User: This antibody covers a surface on a SpoVT-AbrB domain-containing protein from unclassified Chloroflexota. The patch combines one face of a helix, the edge of a nearby strand and the loops around them, with several acidic side chains among greasier ones. These are the sequences, numbered sequentially along each chain.
Target: MTMTRVVQRVSADGLQLPRELIERWGAQEGQEVVIELARSFIYIVPAELDAVEIADRAATCVFDQVGDATAVGQPERVGERWRVPILLSYRSKQLGVLTYSLRGELLPDESDSAQTMRERSREG
Starting antibody, heavy then light: VH: QVQLQQSGPELVKPGASVKISCKASGYTLTGSQVNWVKQRPGQGLEWIGRIFLSDGKTNYSEKFKGKATLTADKSSSTAYMHLSSLTSVDSAVYFCARREYNYLSGTYSIYWGQGTSVTVSS VL: DILLTQSPAILSVSPGERVSLSCRASQSIGGSLHWYQQRTNGSPRPLIKYASQSVSGIPSRFSGSGSGTDFTLNINSVESEDIADYFCQQVESLPLTFGAGTKLELK

This is the structural model for those sequences.
């Protein structure tokens, strides 16, 4: 894996990151980040999402891919993951779980597929 | 509570285009989507399509592909429907309907705008 | 597309009567059905969501039942303000579709 290195000079205004570096990292204009100071480095990472923001992403995903008759349960923080139960809107039945990173990335390998949840929604 | 305000009536000539707006006063709820529905005089309701406010994803009824284009401005909570190449069969009242889900309460909310009359006349 | 067939097309009633309006789907939609009221020159007003769930602010005389293909909207004791058109809508699959409606009128 090739690492990108940039030499920057600390100024009276602090330390400014070149725009080209931000673009290669994949951050978008307006995106919030967390800056953490550790003993020997500064970490810059995307801001973590809260339960409401995770629920919104999950709802948009399942309303589009599973159906309007789905509901999003309360997101649960499990380690470095958000797990979001997906329910059938008109009776007590869990269709599956969507798993997100703390930064809101859907993790398909740790989630039930839309196809599986659609099939479960039609079971008697 | 939530009120959807649609833009005013349109009287236009065949071949013209119109853009209808649908503005909500402001809740942020999960999975918000705006659906658009056509109702011709004395006739039932036809679903045109929908747009998700979080990411702008759209779905269209096949009948309205090429006729309707849906957009949204999340910062103003306003959805838009652009209707192109209008003919007399496009004369109707057009409704927006905002569907929202509150995962904390487990409730769905459905709100309808007042309707926008579009009249296409020569 | 999922076809919704509403019957009767017109229903004439006296105040205080109990009425039942039918909506039948061309294929199973589970409980993915909403009911709406539309008064003359008005917008659709949600009455019942997901076949049988109440809507806030709707009088308790309105209730819904059914699943699969056969659905019913009940008005336990009709009031004059209930004179309107009533539509069902399925939300099981795209395109979303509506029934043609039942017109409720006074005798």
């Amino acid at each position: 894996m090739t690492m990108t290195r940039v030499v920057q000079r600390v100024s009276a205004d602090g330390l400014q990151l070149p725009r080209e570096l931000i673009e290669r990292w994949g951050a978008q204009e307006g995106q919030e980040v967390v800056i953490e100071l550790a003993r020997s480095f500064i970490y810059i990472v995307p801001a973590e999402l809260d339960a409401v923001e995770i629920a919104d992403r999950a709802a948009t995903c399942v309303f589009d891919q599973v159906g309007d008759a789905t509901a999003v349960g309360q997101p649960e923080r499990v380690g470095e993951r958000w797990r979001v139960p997906i329910l059938l809107s008109y009776r007590s039945k869990q269709l599956g779980v969507l798993t997100y990173s703390l930064r809101g990335e859907l993790l398909p390998d740790e989630s039930d597929s839309a196809q599986t949840m659609r099939e479960r929604s039609r079971e008697g | 509570q939530v009120q959807l305000q649609q833009s005013g009536p349109e009287l236009v000539k065949p071949g013209a285009s119109v853009k209808i707006s649908c503005k909500a006063s402001g809740y942020t709820l999960t999975g918000s989507q705006v659906n658009w529905v056509k109702q011709r005089p004395g006739q039932g309701l036809e679903w045109i399509g929908r747009i998700f406010l979080s990411d702008g994803k759209t779905n269209y009824s096949e009948k309205f592909k090429g006729k309707a284009t849906l957009t949204a401005d999340k910062s103003s909570s306003t959805a838009y429907m652009h209707l192109s190449s209008l003919t007399s069969v496009d004369s109707a009242v057009y409704f927006c309907a905002r569907r929202e889900y509150n995962y904390l309460s487990g409730t769905y909310s459905i709100y309808w705008g007042q309707g926008t009359s579009v009249t296409v006349s020569s | 597309d999922i076809l919704l067939t509403q019957s009767p097309a017109i229903l004439s009633v006296s105040p205080g009567e109990r009425v039942s309006l039918s909506c039948r789907a061309s294929q199973s939609i589970g409980g993915s059905l909403h009911w709406y009221q539309q008064r003359t020159n008005g917008s659709p007003r949600p009455l019942i969501k997901y076949a049988s769930q109440s809507v806030s602010g709707i009088p308790s005389r309105f209730s819904g039942s059914g699943s699969g293909t056969d659905f019913t909207l009940n008005i336990n004791s009709v009031e004059s303000e209930d004179i309107a058109d009533y539509f069902c809508q399925q939300v099981e699959s795209l395109p979303l579709t509506f029934g043609a409606g039942t017109k409720l009128e006074l005798k």
What holds the two together at the outset?

Reply: Mostly the heavy chain. Heavy F52 and Y101 pack around target F63, and heavy Y103 lies against target V52, A55 and P75. Heavy R50 and R99 form salt bridges with target D68, and heavy K57 pairs with target D64. The light chain covers target A69, S89 and Y90, and its E92 pairs with target R122. The structures are modelled, and the direction of each binding change is a computational prediction that no measurement has confirmed.

User: I wonder if you could help me understand the effect of light Y50->V/V91->I on how well the binder recognises the target.

Reply: Light Y50, in CDR-L2, hydrogen-bonds to the backbone of target D68 and packs on A69, S89 and Y90. Light V91, in CDR-L3, packs on D68. Recognition is predicted to improve, so this mutant becomes the baseline. V50 keeps only the packing on Y90, while I91 now reaches A69 as well as D68. Isoleucine's larger greasy side chain may help there, but the two changes come together and their shares can't be separated.

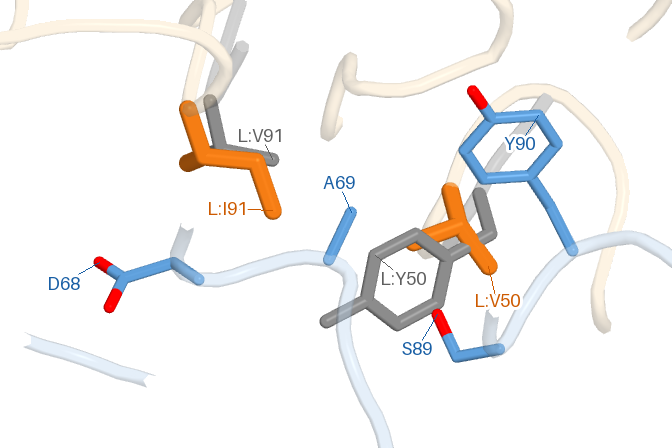
Light Y50->V/V91->I beside target D68, A69, S89 and Y90, with the old side chains in gray, the new ones in orange and the target's residues in blue. In every panel, a dashed line is a polar contact in that particular model; a bond that most other predictions lack is treated as absent in the text.

User: Is binding lost with heavy Y103->R/light E92->M?

Reply: In the baseline, heavy Y103 in CDR-H3 packs on target V52, A55, Q74 and P75, and light E92 in CDR-L3 has its salt bridge with target R122. Yes, binding is predicted to decline, and by a large margin; the baseline stands. The model gives no reliable placement for this mutant, so there are no new contacts to read. Plausibly, a charged arginine suits that largely greasy pocket less well than an aromatic ring, and methionine cannot pair with R122. Which change does more harm is unresolved.

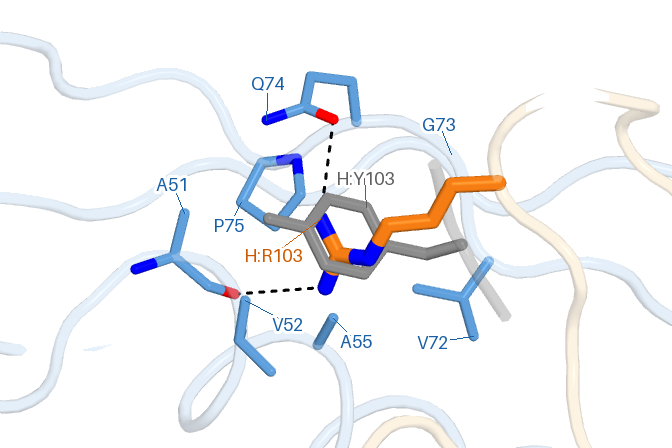
Heavy Y103->R, with target A51, V52, A55, V72, G73, Q74 and P75.

User: Can you tell me, please, whether binding to the target gets worse or better with the light G30->S variant?

Reply: Light G30 sits in CDR-L1 and only grazes target Y90. Worse, most likely, so the baseline is unchanged. S30 makes slight contact with Y90, S121 and R122, none of it substantial. Across the interface, heavy N59 loses a hydrogen bond to target D64. The contacts near the change don't explain the drop; perhaps the added polar side chain brings little in return for displacing a glycine.

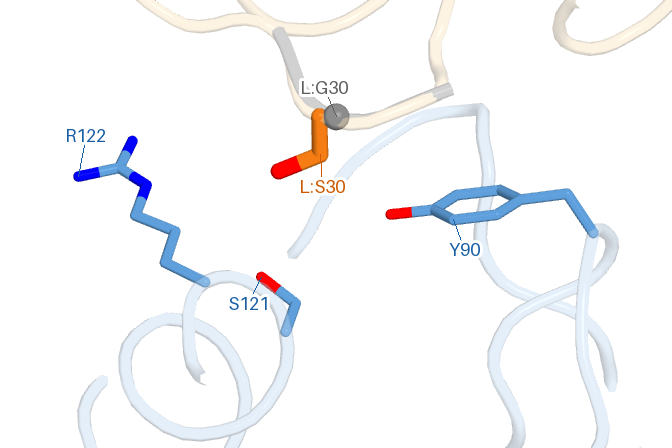
Light G30->S, with target Y90, S121 and R122.

User: What verdict would you give light G31->N for binding the target?

Reply: Light G31 is the next residue along CDR-L1, and it too touches target Y90 only lightly. Unfavourable; binding is predicted to go down sharply, and the baseline stays. This is a single change, so the loss belongs to it. The modelled complex is too uncertain to show what N31 touches. A likely reason is size: asparagine brings a bulkier side chain to a spot where glycine has none.

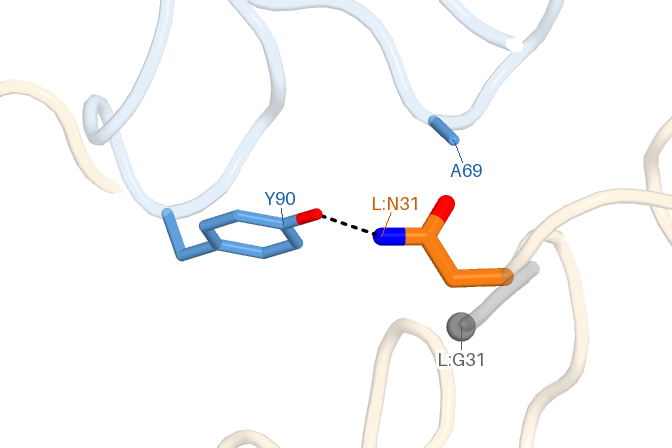
Light G31->N, with target A69 and Y90.

User: Which direction does the affinity for the target move with heavy R50->Q/Y108->N?

Reply: Heavy R50, in CDR-H2, hydrogen-bonds to the backbone of target F63 and forms a salt bridge with D68. Heavy Y108, in CDR-H3, hydrogen-bonds to the backbone of T70. Downward, the prediction says, and a long way, so the baseline is kept. Q50 merely brushes D68 and N108 merely brushes S89, while heavy T30 loses its packing on A55. Glutamine has no charge to offer an aspartate, which probably matters, though the pair doesn't show how much each change costs.

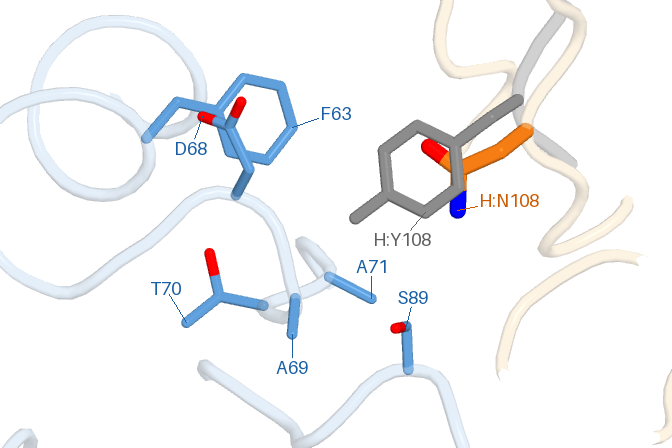
Heavy Y108->N, with target F63, D68, A69, T70, A71 and S89.

User: What would you expect if heavy F52->R/light G31->A were applied to the binder and then tested against the target?

Reply: Heavy F52, in CDR-H2, packs on target T60, F63 and D64; light G31 has its faint contact with Y90. Expect much weaker binding, going by the prediction, and no change of baseline. No dependable arrangement emerges for either new residue. Arginine gives up the aromatic ring that sits against F63, a probable cost, but the alanine may contribute too.

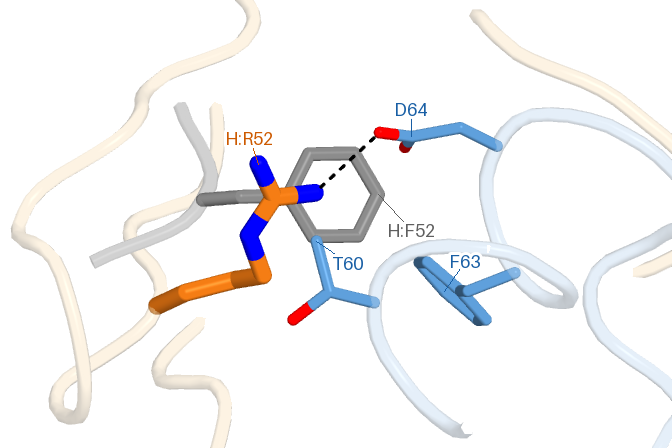
Heavy F52->R, with target T60, F63 and D64.

User: I wonder if you could help me understand what heavy Y108->R does to recognition of the target.

Reply: The tyrosine at this CDR-H3 position hydrogen-bonds to the backbone of target T70. Recognition is predicted to improve, and this mutant is the new baseline. R108 hydrogen-bonds to the backbone of both D68 and T70, and heavy L104 gains packing on Q74. Heavy K57 and R99 lose some packing, on D64 and D68 respectively. As the only change, arginine earns the credit: its long, polar, positively charged side chain probably suits this stretch beside an aspartate.

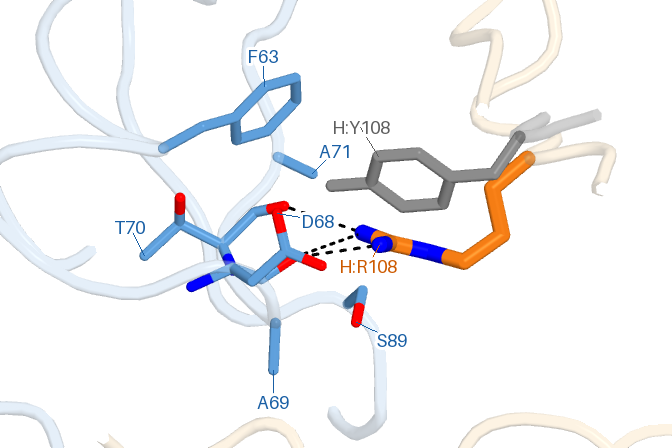
Heavy Y108->R, with target F63, D68, A69, T70, A71 and S89.

User: Is binding lost with heavy F52->K/R99->N?

Reply: Heavy F52 still packs on target T60, F63 and D64, and heavy R99, in CDR-H3, packs on F63 and forms a salt bridge with D68. Yes, a large decline is predicted, and the baseline holds. The model can't place the altered interface with any certainty. Lysine has no aromatic ring to set against F63, and asparagine has no charge for D68. Either could matter, and this mutant alone can't say which.

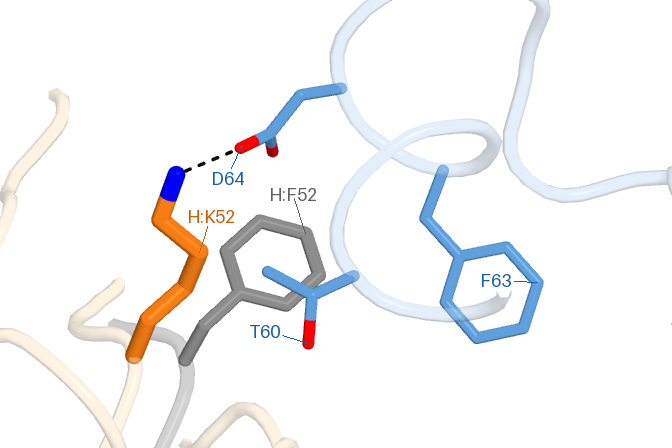
Heavy F52->K, with target T60, F63 and D64.

User: Can you tell me, please, whether heavy Y101->F/light S32->T makes binding to the target better or worse?

Reply: Heavy Y101, in CDR-H3, packs on target F63, A71 and V72 and hydrogen-bonds to the backbone of V72. Light S32, in CDR-L1, lightly touches A69 and Y90. Worse, most likely, and by a lot; the baseline remains. The predicted complex is too unsettled to give new contacts. Phenylalanine keeps the ring but lacks the hydroxyl, so it can't make the hydrogen bond to V72. That is a reasonable suspect, with the light-chain change not ruled out.

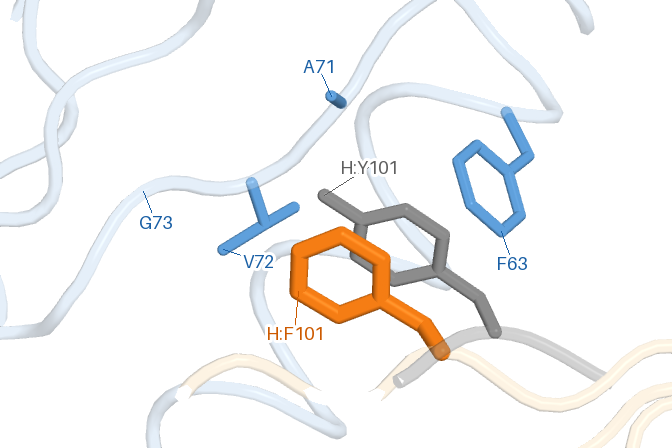
Heavy Y101->F, with target F63, A71, V72 and G73.

User: What verdict would you give heavy D55->N/light L96->K for binding the target?

Reply: Heavy D55, in CDR-H2, just touches target T60, and light L96, in CDR-L3, has no lasting contact with the target. Favourable; binding is predicted to go up, and this mutant takes over as the baseline. N55 touches T60 as lightly as before, whereas K96 packs on D68 and forms a salt bridge with it. The new pairing of opposite charges is the likeliest reason, although the changes aren't tested apart.

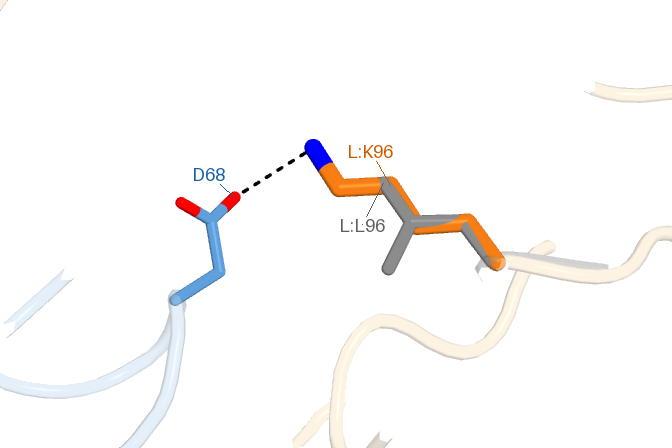
Light L96->K, with target D68.

User: Which way does the affinity for the target move with heavy N55->H/light G31->S?

Reply: Heavy N55 has its slight contact with target T60, and light G31 its slight contact with Y90. Downward, according to the prediction, so the baseline stays put. Yet local contacts increase: H55 packs on T60, S31 packs on Y90 and forms a backbone hydrogen bond to it, and heavy K57 regains packing on D64. The one listed loss is light Q53's hydrogen bond to the backbone of S89. The contacts don't account well for the result, and neither change can be singled out.

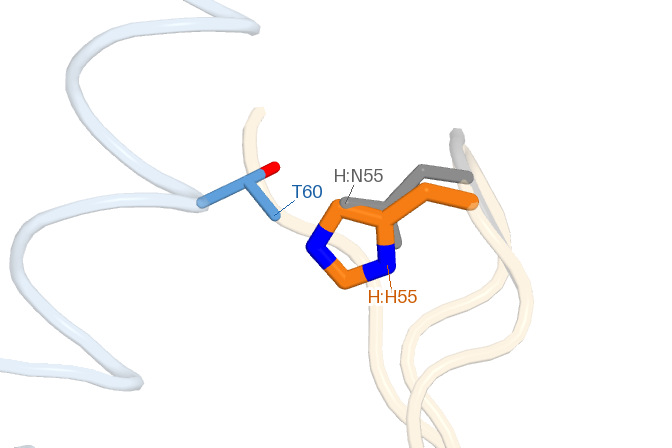
Heavy N55->H, with target T60.

User: What would you expect if heavy G31->Q/light I29->V were applied to the binder and then tested against the target?

Reply: Heavy G31, in CDR-H1, forms a backbone hydrogen bond to target D56; light I29, in CDR-L1, grazes Y90. Expect far weaker binding, by the prediction, with the baseline retained. Q31 packs on A59 and F63 and hydrogen-bonds to T60, but the bond to D56 is gone. Heavy T30 loses packing on D56 and heavy Y101 loses it on V72. V29 has no steady contact, though light G31 gains a backbone hydrogen bond to Y90. Possibly the larger glutamine disturbs its neighbours, but the pairing leaves that open.

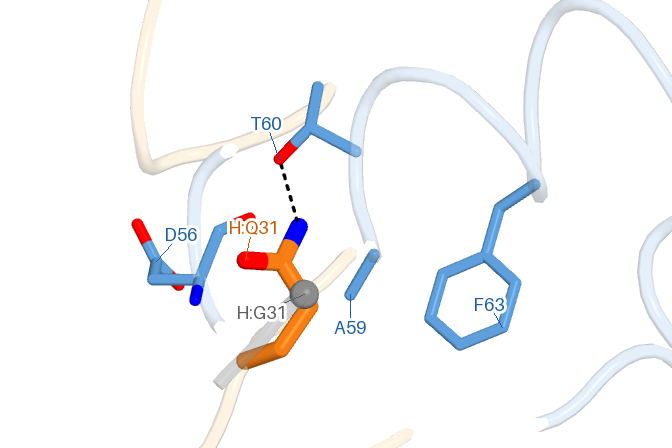
Heavy G31->Q, with target D56, A59, T60 and F63.

User: I wonder if you could help me understand how heavy F52->V/S54->T affects recognition of the target.

Reply: Both residues are in CDR-H2: F52 packs on target T60, F63 and D64, and S54 hydrogen-bonds to T60. Recognition is predicted to suffer badly, and the baseline is unchanged. T54 keeps the hydrogen bond, but V52 only skims T60, and light K96 loses its packing on D68. The smaller, non-aromatic valine probably leaves F63 poorly covered, which makes it the stronger suspect of the two.

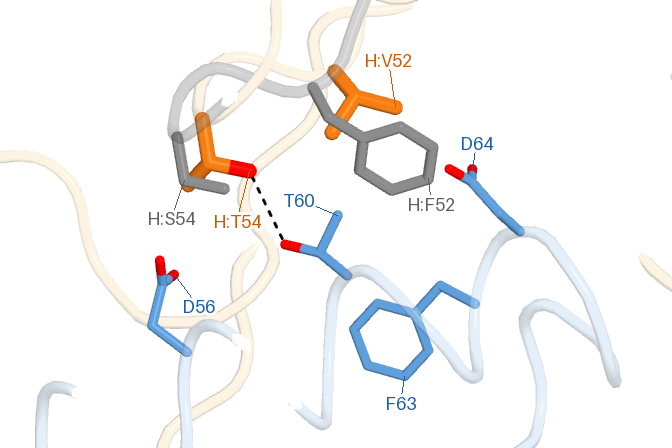
Heavy F52->V/S54->T, with target D56, T60, F63 and D64.

User: Is binding lost with heavy R99->N on its own?

Reply: Heavy R99 packs on target F63, hydrogen-bonds to the backbone of D68 and forms a salt bridge with D68. No, binding is predicted to be about the same, and the baseline is kept. That is striking, because N99 makes no steady contact and light K96 loses its packing on D68. Perhaps the other positive charges near D68, such as heavy R50, make up for the loss. It also makes heavy F52->K the likelier culprit in the earlier double mutant, although the baseline has changed since then.

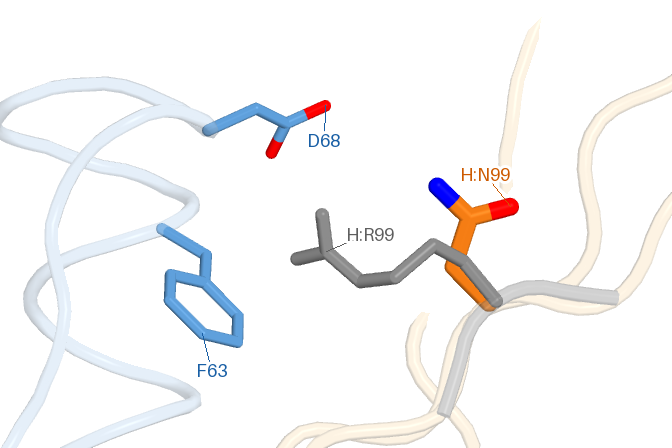
Heavy R99->N, with target F63 and D68.

User: Which design is the best overall?

Reply: The one carrying light Y50->V, V91->I and L96->K with heavy Y108->R and D55->N. It is predicted to bind far better than the starting antibody.
Final antibody, heavy then light: VH: QVQLQQSGPELVKPGASVKISCKASGYTLTGSQVNWVKQRPGQGLEWIGRIFLSNGKTNYSEKFKGKATLTADKSSSTAYMHLSSLTSVDSAVYFCARREYNYLSGTRSIYWGQGTSVTVSS VL: DILLTQSPAILSVSPGERVSLSCRASQSIGGSLHWYQQRTNGSPRPLIKVASQSVSGIPSRFSGSGSGTDFTLNINSVESEDIADYFCQQIESLPKTFGAGTKLELK

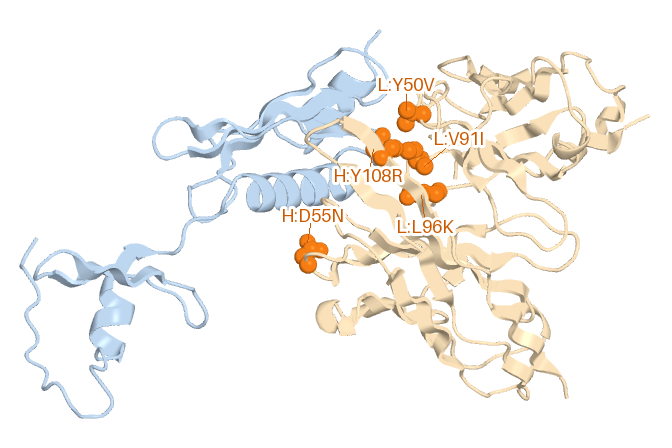
The whole final complex, with the target in pale blue, the binder in pale orange and the side chains that differ from the start as orange spheres.

User: So what does this target want from a binder?

Reply: The predictions favor an aromatic core on the heavy chain. Position 52 wants phenylalanine against target F63: arginine, lysine and valine all coincide with large predicted losses, each alongside another change. Y101 and Y103 look worth keeping as tyrosines, with the same caution about paired changes.

Around that core, target D64 and D68 favor positive charge. Heavy R108 has the clearest support, since it is tested alone. Light K96 gains a salt bridge to D68, and heavy R50 and K57 serve the same acidic area. Heavy R99 seems dispensable once these are in place.

On the light chain, I91 suits the contact with D68 and A69, and V50 is acceptable beside it. Positions 30 and 31 are best left as glycine: serine at 30 and asparagine at 31 each hurt when tested alone, and alanine or serine at 31 fares no better in company. Heavy G31 also looks best kept, and light E92 is a sensible partner for target R122, though neither is tested alone.

The things to avoid are losing the ring at heavy 52, adding side chains at those light-chain glycines, and judging a change by its contact list alone. Some mutants gain contacts and are still predicted to bind worse.